Client: The target is NADH dehydrogenase subunit E from Alphaproteobacteria: MRVILSFVLSLGLGASGGVASASAGSLAQEADINQGLFYMAVADEIRKRCGDISPRVFTALAYMRALKDEAQSRGYTEDEIEAYISDKDEKRKIRGRSDDYIRSQGAMPNDEPSLCDLGRAEIAKQSPIGKFLKAK

The starting minibinder is: SEKEKKEKGKEIFLKFIEEQSEANPDGSLNLEEFEKLAKELKKVLKGIKKFEKIFEEYEKAAEKAEDKDELASAAYDFLMKVFLLLL

Predicted structure:
Amino acid sequence: MRVILSFVLSLGLGASGGVASASAGSLAQEADINQGLFYMAVADEIRKRCGDISPRVFTALAYMRALKDEAQSRGYTEDEIEAYISDKDEKRKIRGRSDDYIRSQGAMPNDEPSLCDLGRAEIAKQSPIGKFLKAK
Amino acid sequence: SEKEKKEKGKEIFLKFIEEQSEANPDGSLNLEEFEKLAKELKKVLKGIKKFEKIFEEYEKAAEKAEDKDELASAAYDFLMKVFLLLL
């Protein structure tokens, strides 16, 4: 998605119910922003299930602000960003990607022992996920 | 107005983030300072249903929490939800 000018055309045509032309940018198609949301989703799953791991609260808030600022710099409004983050279908997609990652690492979603092992591994290698976490 | 309440809440929230990140560079949450924030936000944002729902959710989780870790988890959820509505 290189050209923001198509965004204006999308807005003008949105009421007409889906013109066949290339869509203006949408948050679902912003791969790097969604990768950031994915990292946060995996970290959130780990901290919720593993009692030995806690979130780095201010790292997480600063990162979320940076993602929001980046989305706004690309032309998305606060309302569009809020709607995207709150969208049930989009949240399900990110959760599915998070679950797939967890399984790919030999862990199981909703399983405390394996999520604790994953969390410790992510912290030890200072991964994009591990940066949101600390061992108690 | 609701807009004015949200703007004041934003100022309070951002001040908390700035002060606590300087005081706690490891990213840990000071629960005493968090409770002061939550009380102040509840006063300022009174009457806005989405925020009152978040306050109720926190209060229920805090009442049920059996230790500081469960309380900190509830506080983290509060902060993330409030951020989404204010910032």
């Amino acid at each position: 998605m290189r050209v923001i000018l198509s965004f204006v055309l999308s807005l003008g045509l949105g009421a007409s119910g889906g013109v066949a032309s290339a869509s203006a940018g949408s948050l679902a198609q912003e791969a790097d922003i969604n990768q950031g949301l994915f990292y946060m989703a995996v970290a959130d799953e780990i901290r919720k299930r593993c009692g030995d791991i806690s979130p780095r609260v201010f790292t997480a808030l600063a990162y979320m602000r940076a993602l929001k600022d980046e989305a706004q710099s690309r032309g998305y409004t606060e309302d569009e960003i809020e709607a995207y983050i709150s969208d049930k279908d989009e949240k399900r997609k990110i959760r599915g990607r998070s679950d797939d990652y967890i399984r790919s690492q030999g862990a199981m979603p909703n399983d405390e022992p394996s999520l604790c092992d994953l969390g410790r591994a992510e912290i030890a290698k200072q991964s994009p996920i591990g940066k949101f976490l600390k061992a108690k | 107005s609701e807009k004015e309440k949200k703007e004041k809440g934003k100022e309070i929230f951002l001040k908390f983030i700035e002060e606590q990140s300087e005081a706690n560079p490891d990213g840990s949450l000071n629960l005493e300072e968090f409770e002061k924030l939550a009380k102040e936000l509840k006063k300022v944002l009174k009457g806005i249903k989405k925020f009152e729902k978040i306050f109720e959710e926190y209060e229920k989780a805090a009442e049920k929490a059996e230790d500081k870790d469960e309380l900190a988890s509830a506080a983290y959820d509060f902060l993330m939800k409030v951020f989404l509505l204010l910032l």

Where do they meet?

Consultant: The binder's fourth helix lays Tyr76, Met80, Phe83 and Leu84 across a hydrophobic target patch including Val57, Leu61, Met64 and Ile85. Its first helix covers target Phe58, and the following loop meets target Arg56 and Val57. Target Arg47, Arg65, Lys68 and Lys136 form a positive rim. All structures and outcomes here are computed, not measured: presumably reasonable guesses from a structure prediction model.

Client: With that binder as the reference, the first step changes serine 21 to isoleucine and leucine 87 to tyrosine. What happens?

Consultant: The calculation disfavors it. Both positions keep their contacts, but binder Phe16 and Gln20 lose target Phe58, perhaps displaced by the bulkier isoleucine.

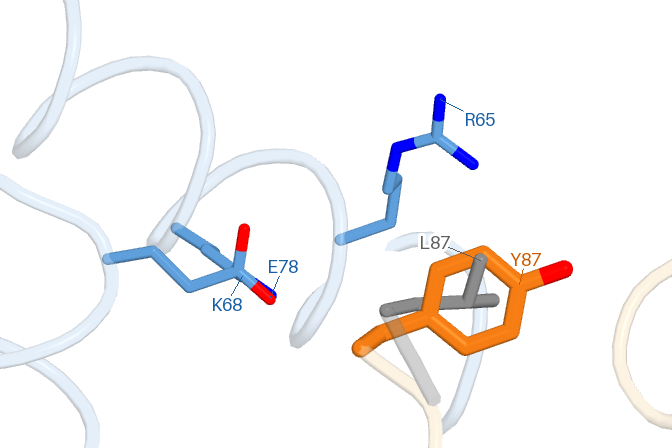
Leucine 87 to tyrosine (old side chain gray, new orange), with target Arg65, Lys68 and Glu78 in blue. Dashes in these pictures mark polar contacts in a single prediction; the discussion ignores those that don't recur across predictions.

Client: Serine 73 to alanine and phenylalanine 83 to aspartate?

Consultant: The modelled interface deteriorates. Alanine cannot keep serine's hydrogen bond to target Arg47, and aspartate gains a salt bridge with target Arg65 but abandons Met64.

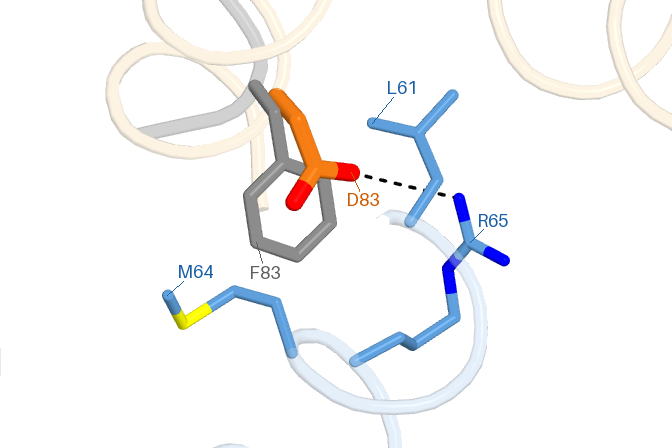
Phenylalanine 83 to aspartate, with target Leu61, Met64 and Arg65.

Client: Leucine 14 to glutamate and leucine 84 to valine?

Consultant: The calculation strongly favors this pair, which becomes the reference. Glutamate, in the first helix, only grazes target Arg65, as leucine does, though its charge is complementary. Valine keeps target Ile85 and releases Met64, while binder Met80 reaches target Ala60. The smaller side chain may let the helix settle, but neither edit is isolated.

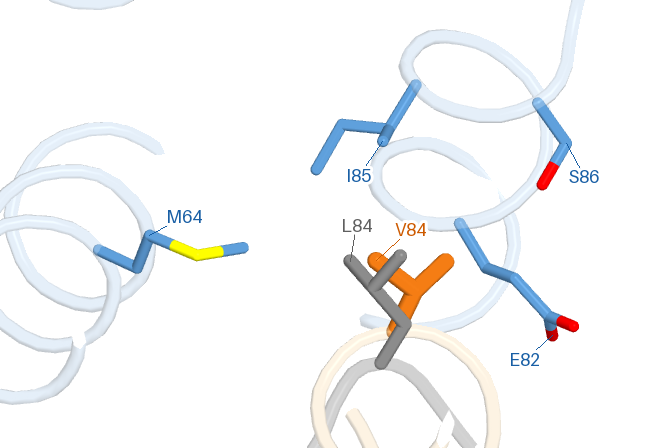
Leucine 84 to valine, with target Met64, Glu82 and Ile85.

Client: Serine 28 to tyrosine and leucine 87 to aspartate?

Consultant: That is predicted to be very damaging. Tyrosine leans on target Lys134, but the binder's terminal residue trades packing against target Lys68, Ile81 and Glu82 for polar bonds, including a salt bridge to Arg65. These may not repay the lost burial.

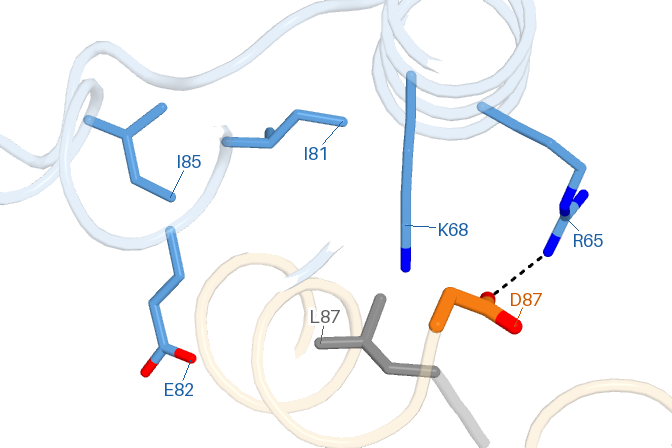
Leucine 87 to aspartate, with target Arg65, Lys68 and Ile81.

Client: Lysine 50 to leucine and aspartate 69 to proline?

Consultant: The modelled interface deteriorates sharply. Salt bridges vanish from the third helix's lysine to target Glu82, and from the aspartate to target Lys136. Proline might also disturb the fourth helix.

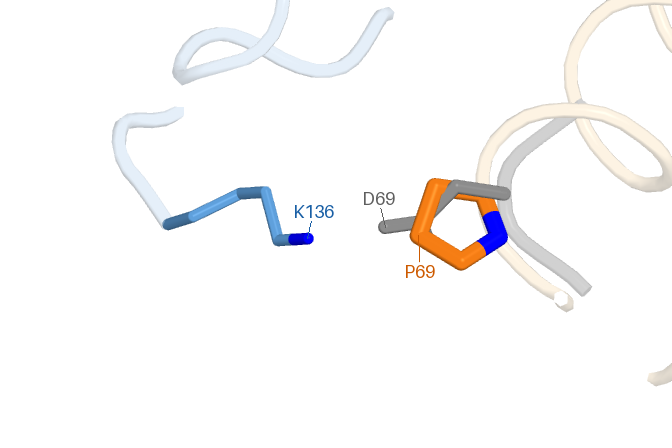
Aspartate 69 to proline, beside target Lys136.

Client: Binder lysine 68 to aspartate and phenylalanine 83 to leucine?

Consultant: This step is predicted to be helpful, and both edits join the reference. Position 68 has no lasting target contact either way. Leucine retains target Leu61 and Met64, while binder Leu79 gains target Leu61 and binder Met80 gains target Met40. Removing the ring may let neighbors approach.

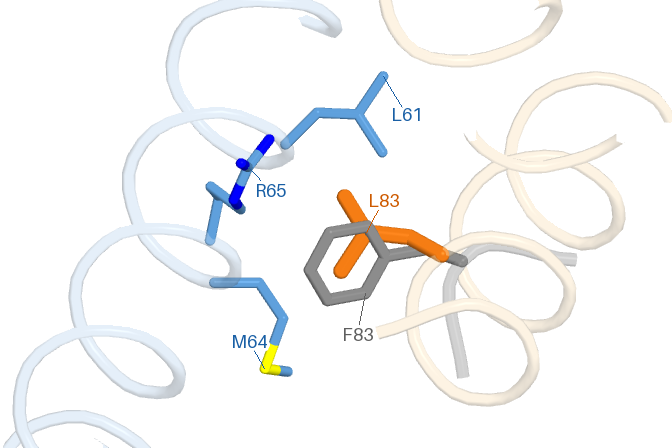
Phenylalanine 83 to leucine, with target Leu61, Met64 and Arg65.

Client: Tyrosine 76 to glutamine and leucine 79 to isoleucine?

Consultant: These are heavily disfavored by the calculation. The binder can no longer be placed reliably, so its new contacts are unknown. Losing tyrosine's broad packing over target Arg47, Pro55, Val57 and Ala60 is a plausible cause.

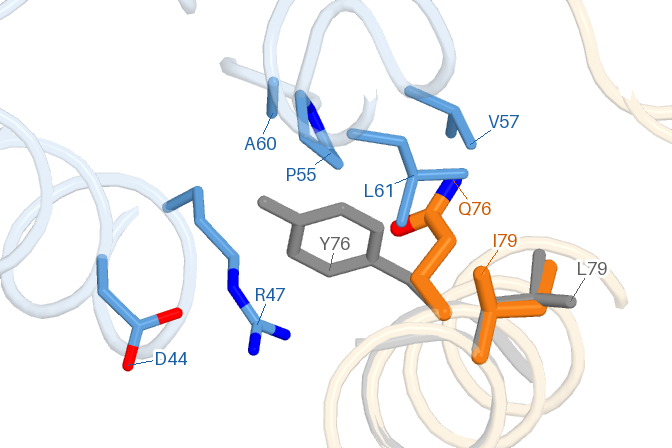
Tyrosine 76 to glutamine and leucine 79 to isoleucine, overlaid on the reference pose near target Arg47, Val57 and Leu61.

Client: Glycine 27 to methionine and serine 28 to glutamine?

Consultant: They are predicted to be tolerated, leaving the reference unchanged. The loop loses backbone hydrogen bonds to target Val57 and Arg56, possibly offset by a salt bridge from binder Asp26 to that arginine.

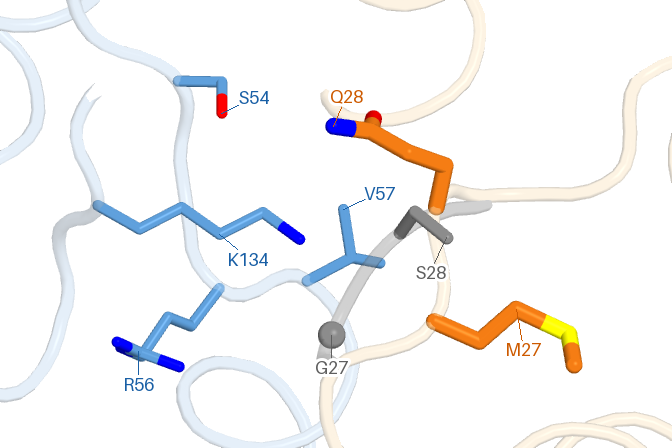
Glycine 27 to methionine and serine 28 to glutamine, with target Arg56, Val57 and Lys134.

Client: Leucine 29 to alanine and leucine 87 to proline?

Consultant: The pair is predicted to be harmful. Alanine loses light contact with target Val57 and Phe58, and proline shifts the terminal backbone hydrogen bond from target Lys68 to Arg65. Other contacts appear, so the cause is unclear.

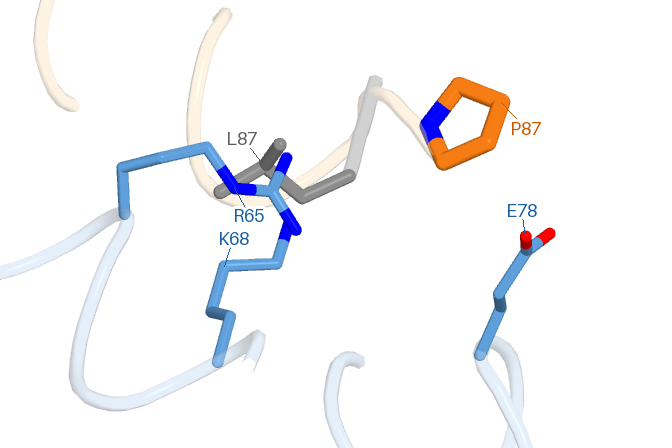
Leucine 87 to proline, with target Arg65, Lys68 and Glu78.

Client: Aspartate 26 to glutamate and aspartate 69 to asparagine?

Consultant: The modelled interface holds steady, and the reference stays. Glutamate forms a salt bridge with target Arg56, while asparagine reduces the one with target Lys136 to a hydrogen bond, perhaps an even trade.

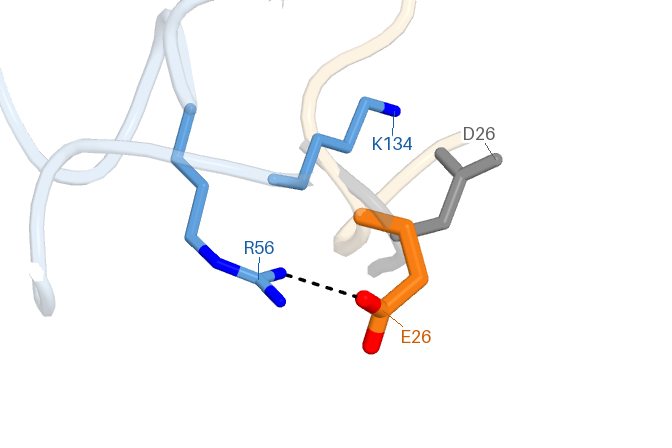
Aspartate 26 to glutamate, with target Arg56 and Lys134.

Client: Phenylalanine 16 to tyrosine and glycine 27 to aspartate?

Consultant: The modelled interface improves, making this the reference. Either ring only brushes target Phe58. Aspartate keeps glycine's backbone bond to target Val57 and adds hydrogen bonds to the backbone of target Val57, Phe58 and Thr59, plus the threonine's side chain. It probably caps that helix, whose exposed amides suit a carboxylate, though the edits are not separated.

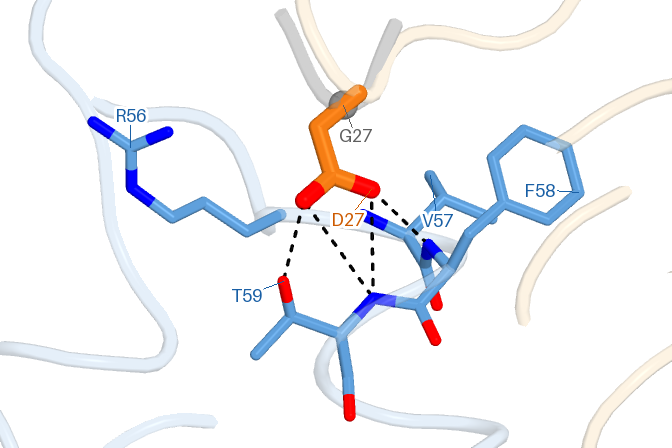
Glycine 27 to aspartate, with target Arg56 through Thr59.

Client: Lysine 10 to leucine and leucine 83 to phenylalanine?

Consultant: This is disfavored by the calculation. Position 10 loses only a glancing contact with target Glu78. With the ring back, binder Leu79 and Met80 lose target Leu61 and Met40 respectively, again suggesting crowding.

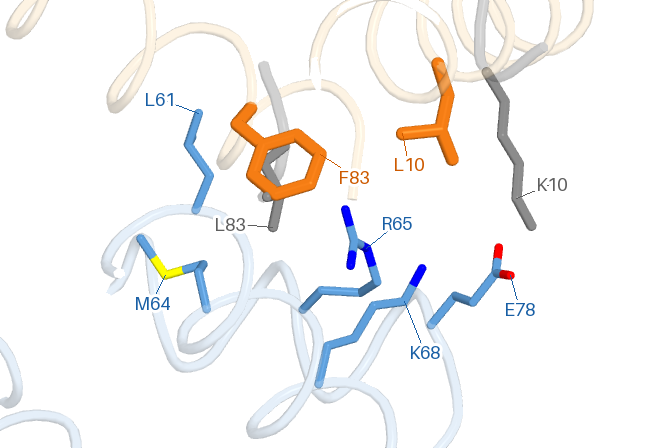
Leucine 83 to phenylalanine and lysine 10 to leucine, with target Leu61, Met64 and Glu78.

Client: Asparagine 24 to methionine and tyrosine 76 to glutamate?

Consultant: That is predicted to be very harmful. Methionine loses a faint loop contact with target Phe58. Glutamate pairs with target Arg47 but uncovers Pro55 and Ala60, suggesting that charge cannot replace the ring.

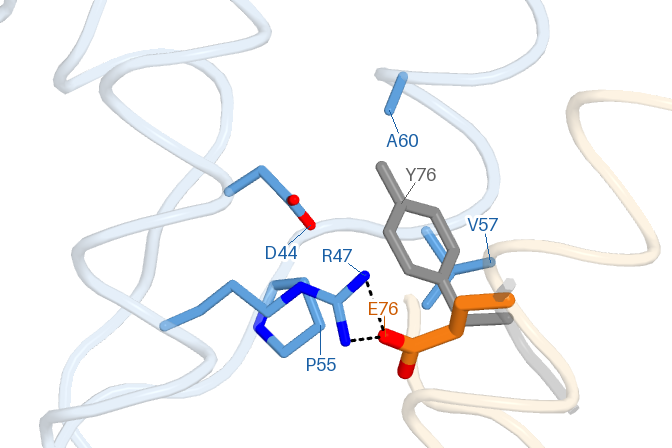
Tyrosine 76 to glutamate, with target Arg47, Pro55 and Ala60.

Client: Aspartate 26 to glutamine and leucine 83 to glutamate?

Consultant: The step is predicted to be harmless, without replacing the reference. Glutamine keeps the backbone bond to target Lys134. Glutamate seems long enough to preserve leucine's packing on target Leu61 and Met64 while forming salt bridges with Arg65 and Lys68.

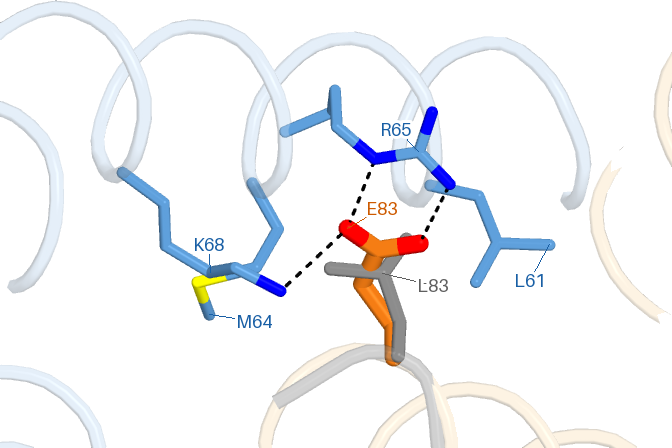
Leucine 83 to glutamate, with target Met64, Arg65 and Lys68.

Client: Isoleucine 17 to leucine and leucine 83 to alanine?

Consultant: The calculation is indifferent, so the reference stands. Alanine surrenders most of the packing at 83, but binder Leu17 reaches target Leu61 as well as Phe58, which may compensate.

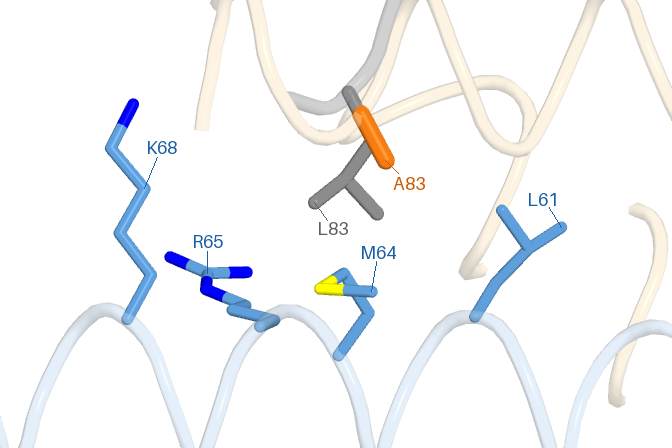
Leucine 83 to alanine, with target Leu61 and Met64.

Client: Tyrosine 16 to tryptophan and isoleucine 48 to valine?

Consultant: These are predicted to be tolerated, but are not kept. Tryptophan settles against target Phe58 as binder Ile17 leaves it. Loop position 48 stays off the interface.

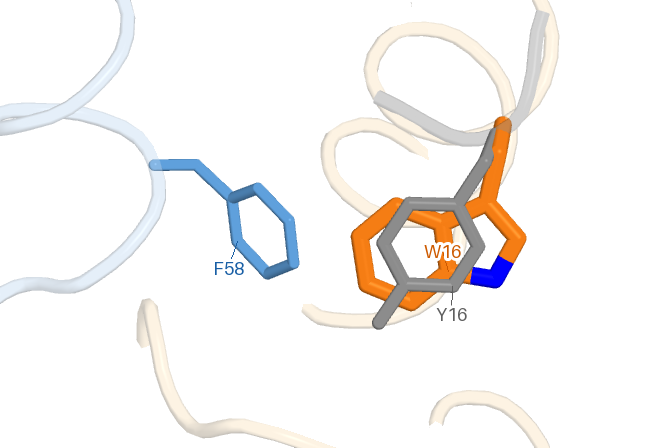
Tyrosine 16 to tryptophan, beside target Phe58.

Client: Aspartate 27 to phenylalanine and leucine 83 to aspartate?

Consultant: The modelled interface deteriorates greatly. Phenylalanine loses the hydrogen bonds to target Val57 through Thr59. The short aspartate at 83 pairs with target Arg65 but again leaves Met64.

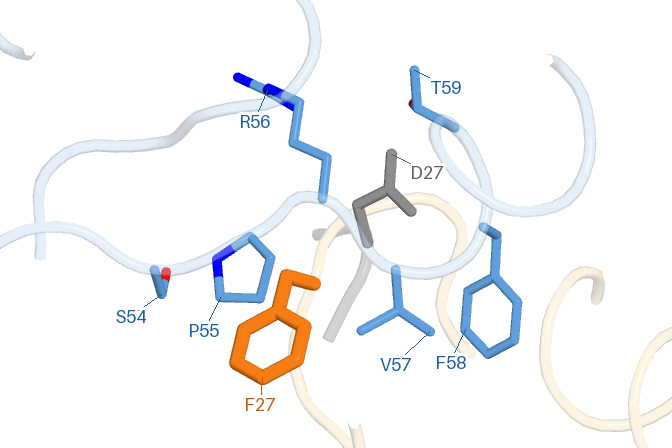
Aspartate 27 to phenylalanine, with target Ser54 through Thr59.

Client: Isoleucine 48 to valine and leucine 83 to serine?

Consultant: They are predicted to be harmless, and the reference remains. Position 48 still makes no steady contact. Serine keeps only the backbone bond to target Lys68, so packing at 83 appears dispensable.

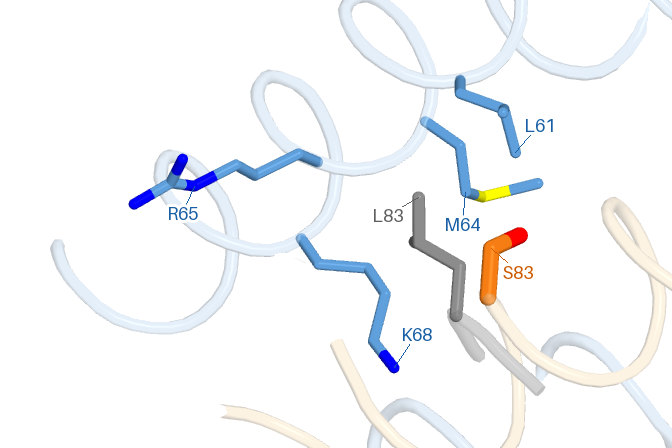
Leucine 83 to serine, with target Leu61, Met64 and Lys68.

Client: Tyrosine 76 to asparagine and valine 84 to glutamate?

Consultant: The calculation strongly disfavors them. Of tyrosine's partners, asparagine retains only target Val57. Glutamate gives up valine's packing on target Met64, Glu82 and Ile85, a hydrophobic and acidic spot probably unsuited to negative charge.

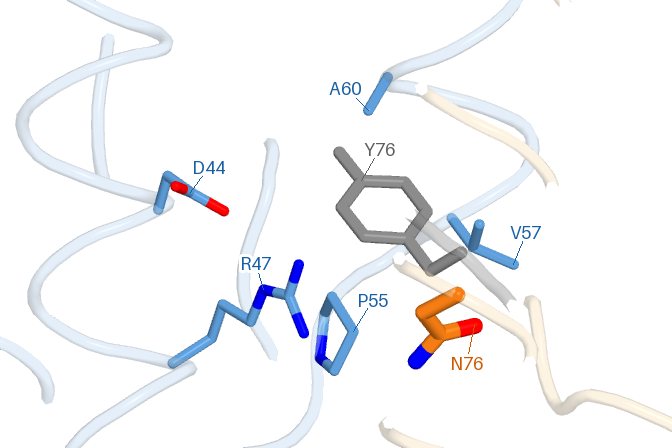
Tyrosine 76 to asparagine, with target Arg47, Val57 and Ala60.

Client: Which design is best overall?

Consultant: The calculation favors this one far above the start: SEKEKKEKGKEIFEKYIEEQSEANPDDSLNLEEFEKLAKELKKVLKGIKKFEKIFEEYEKAAEKAEDDDELASAAYDFLMKVLVLLL

It carries Glu14, Tyr16, Asp27, Asp68, Leu83 and Val84. Its interface is confidently predicted, with binder Glu14 now forming a salt bridge to target Arg65.

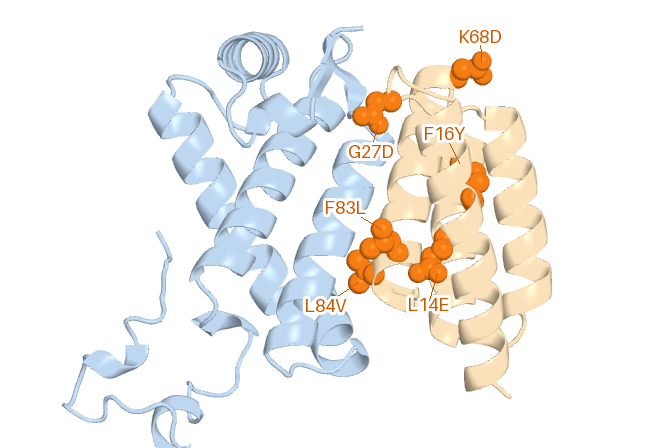
The final complex, with the target pale blue, the binder pale orange and changed side chains as orange spheres.

Client: What does this target want from a binder?

Consultant: Since the edits come in pairs, individual roles are inferred. The predictions favor a hydrophobic helix face with tyrosine at 76, methionine at 80 and compact valine at 84. They favor aspartate at 27 against the target helix beginning at Val57, and first-helix packing around target Phe58. Around the rim, they favor matched charges: binder Glu14, Asp69, Asp77 and Lys50 opposite target Arg65, Lys136, Arg47 and Glu82, respectively.

Binder position 83 accepts leucine, glutamate, alanine or serine, whereas designs with phenylalanine or aspartate there fare worse. The predictions argue against replacing binder Tyr76 or Leu87, adding charge at 84, or sacrificing hydrophobic packing just to gain a salt bridge.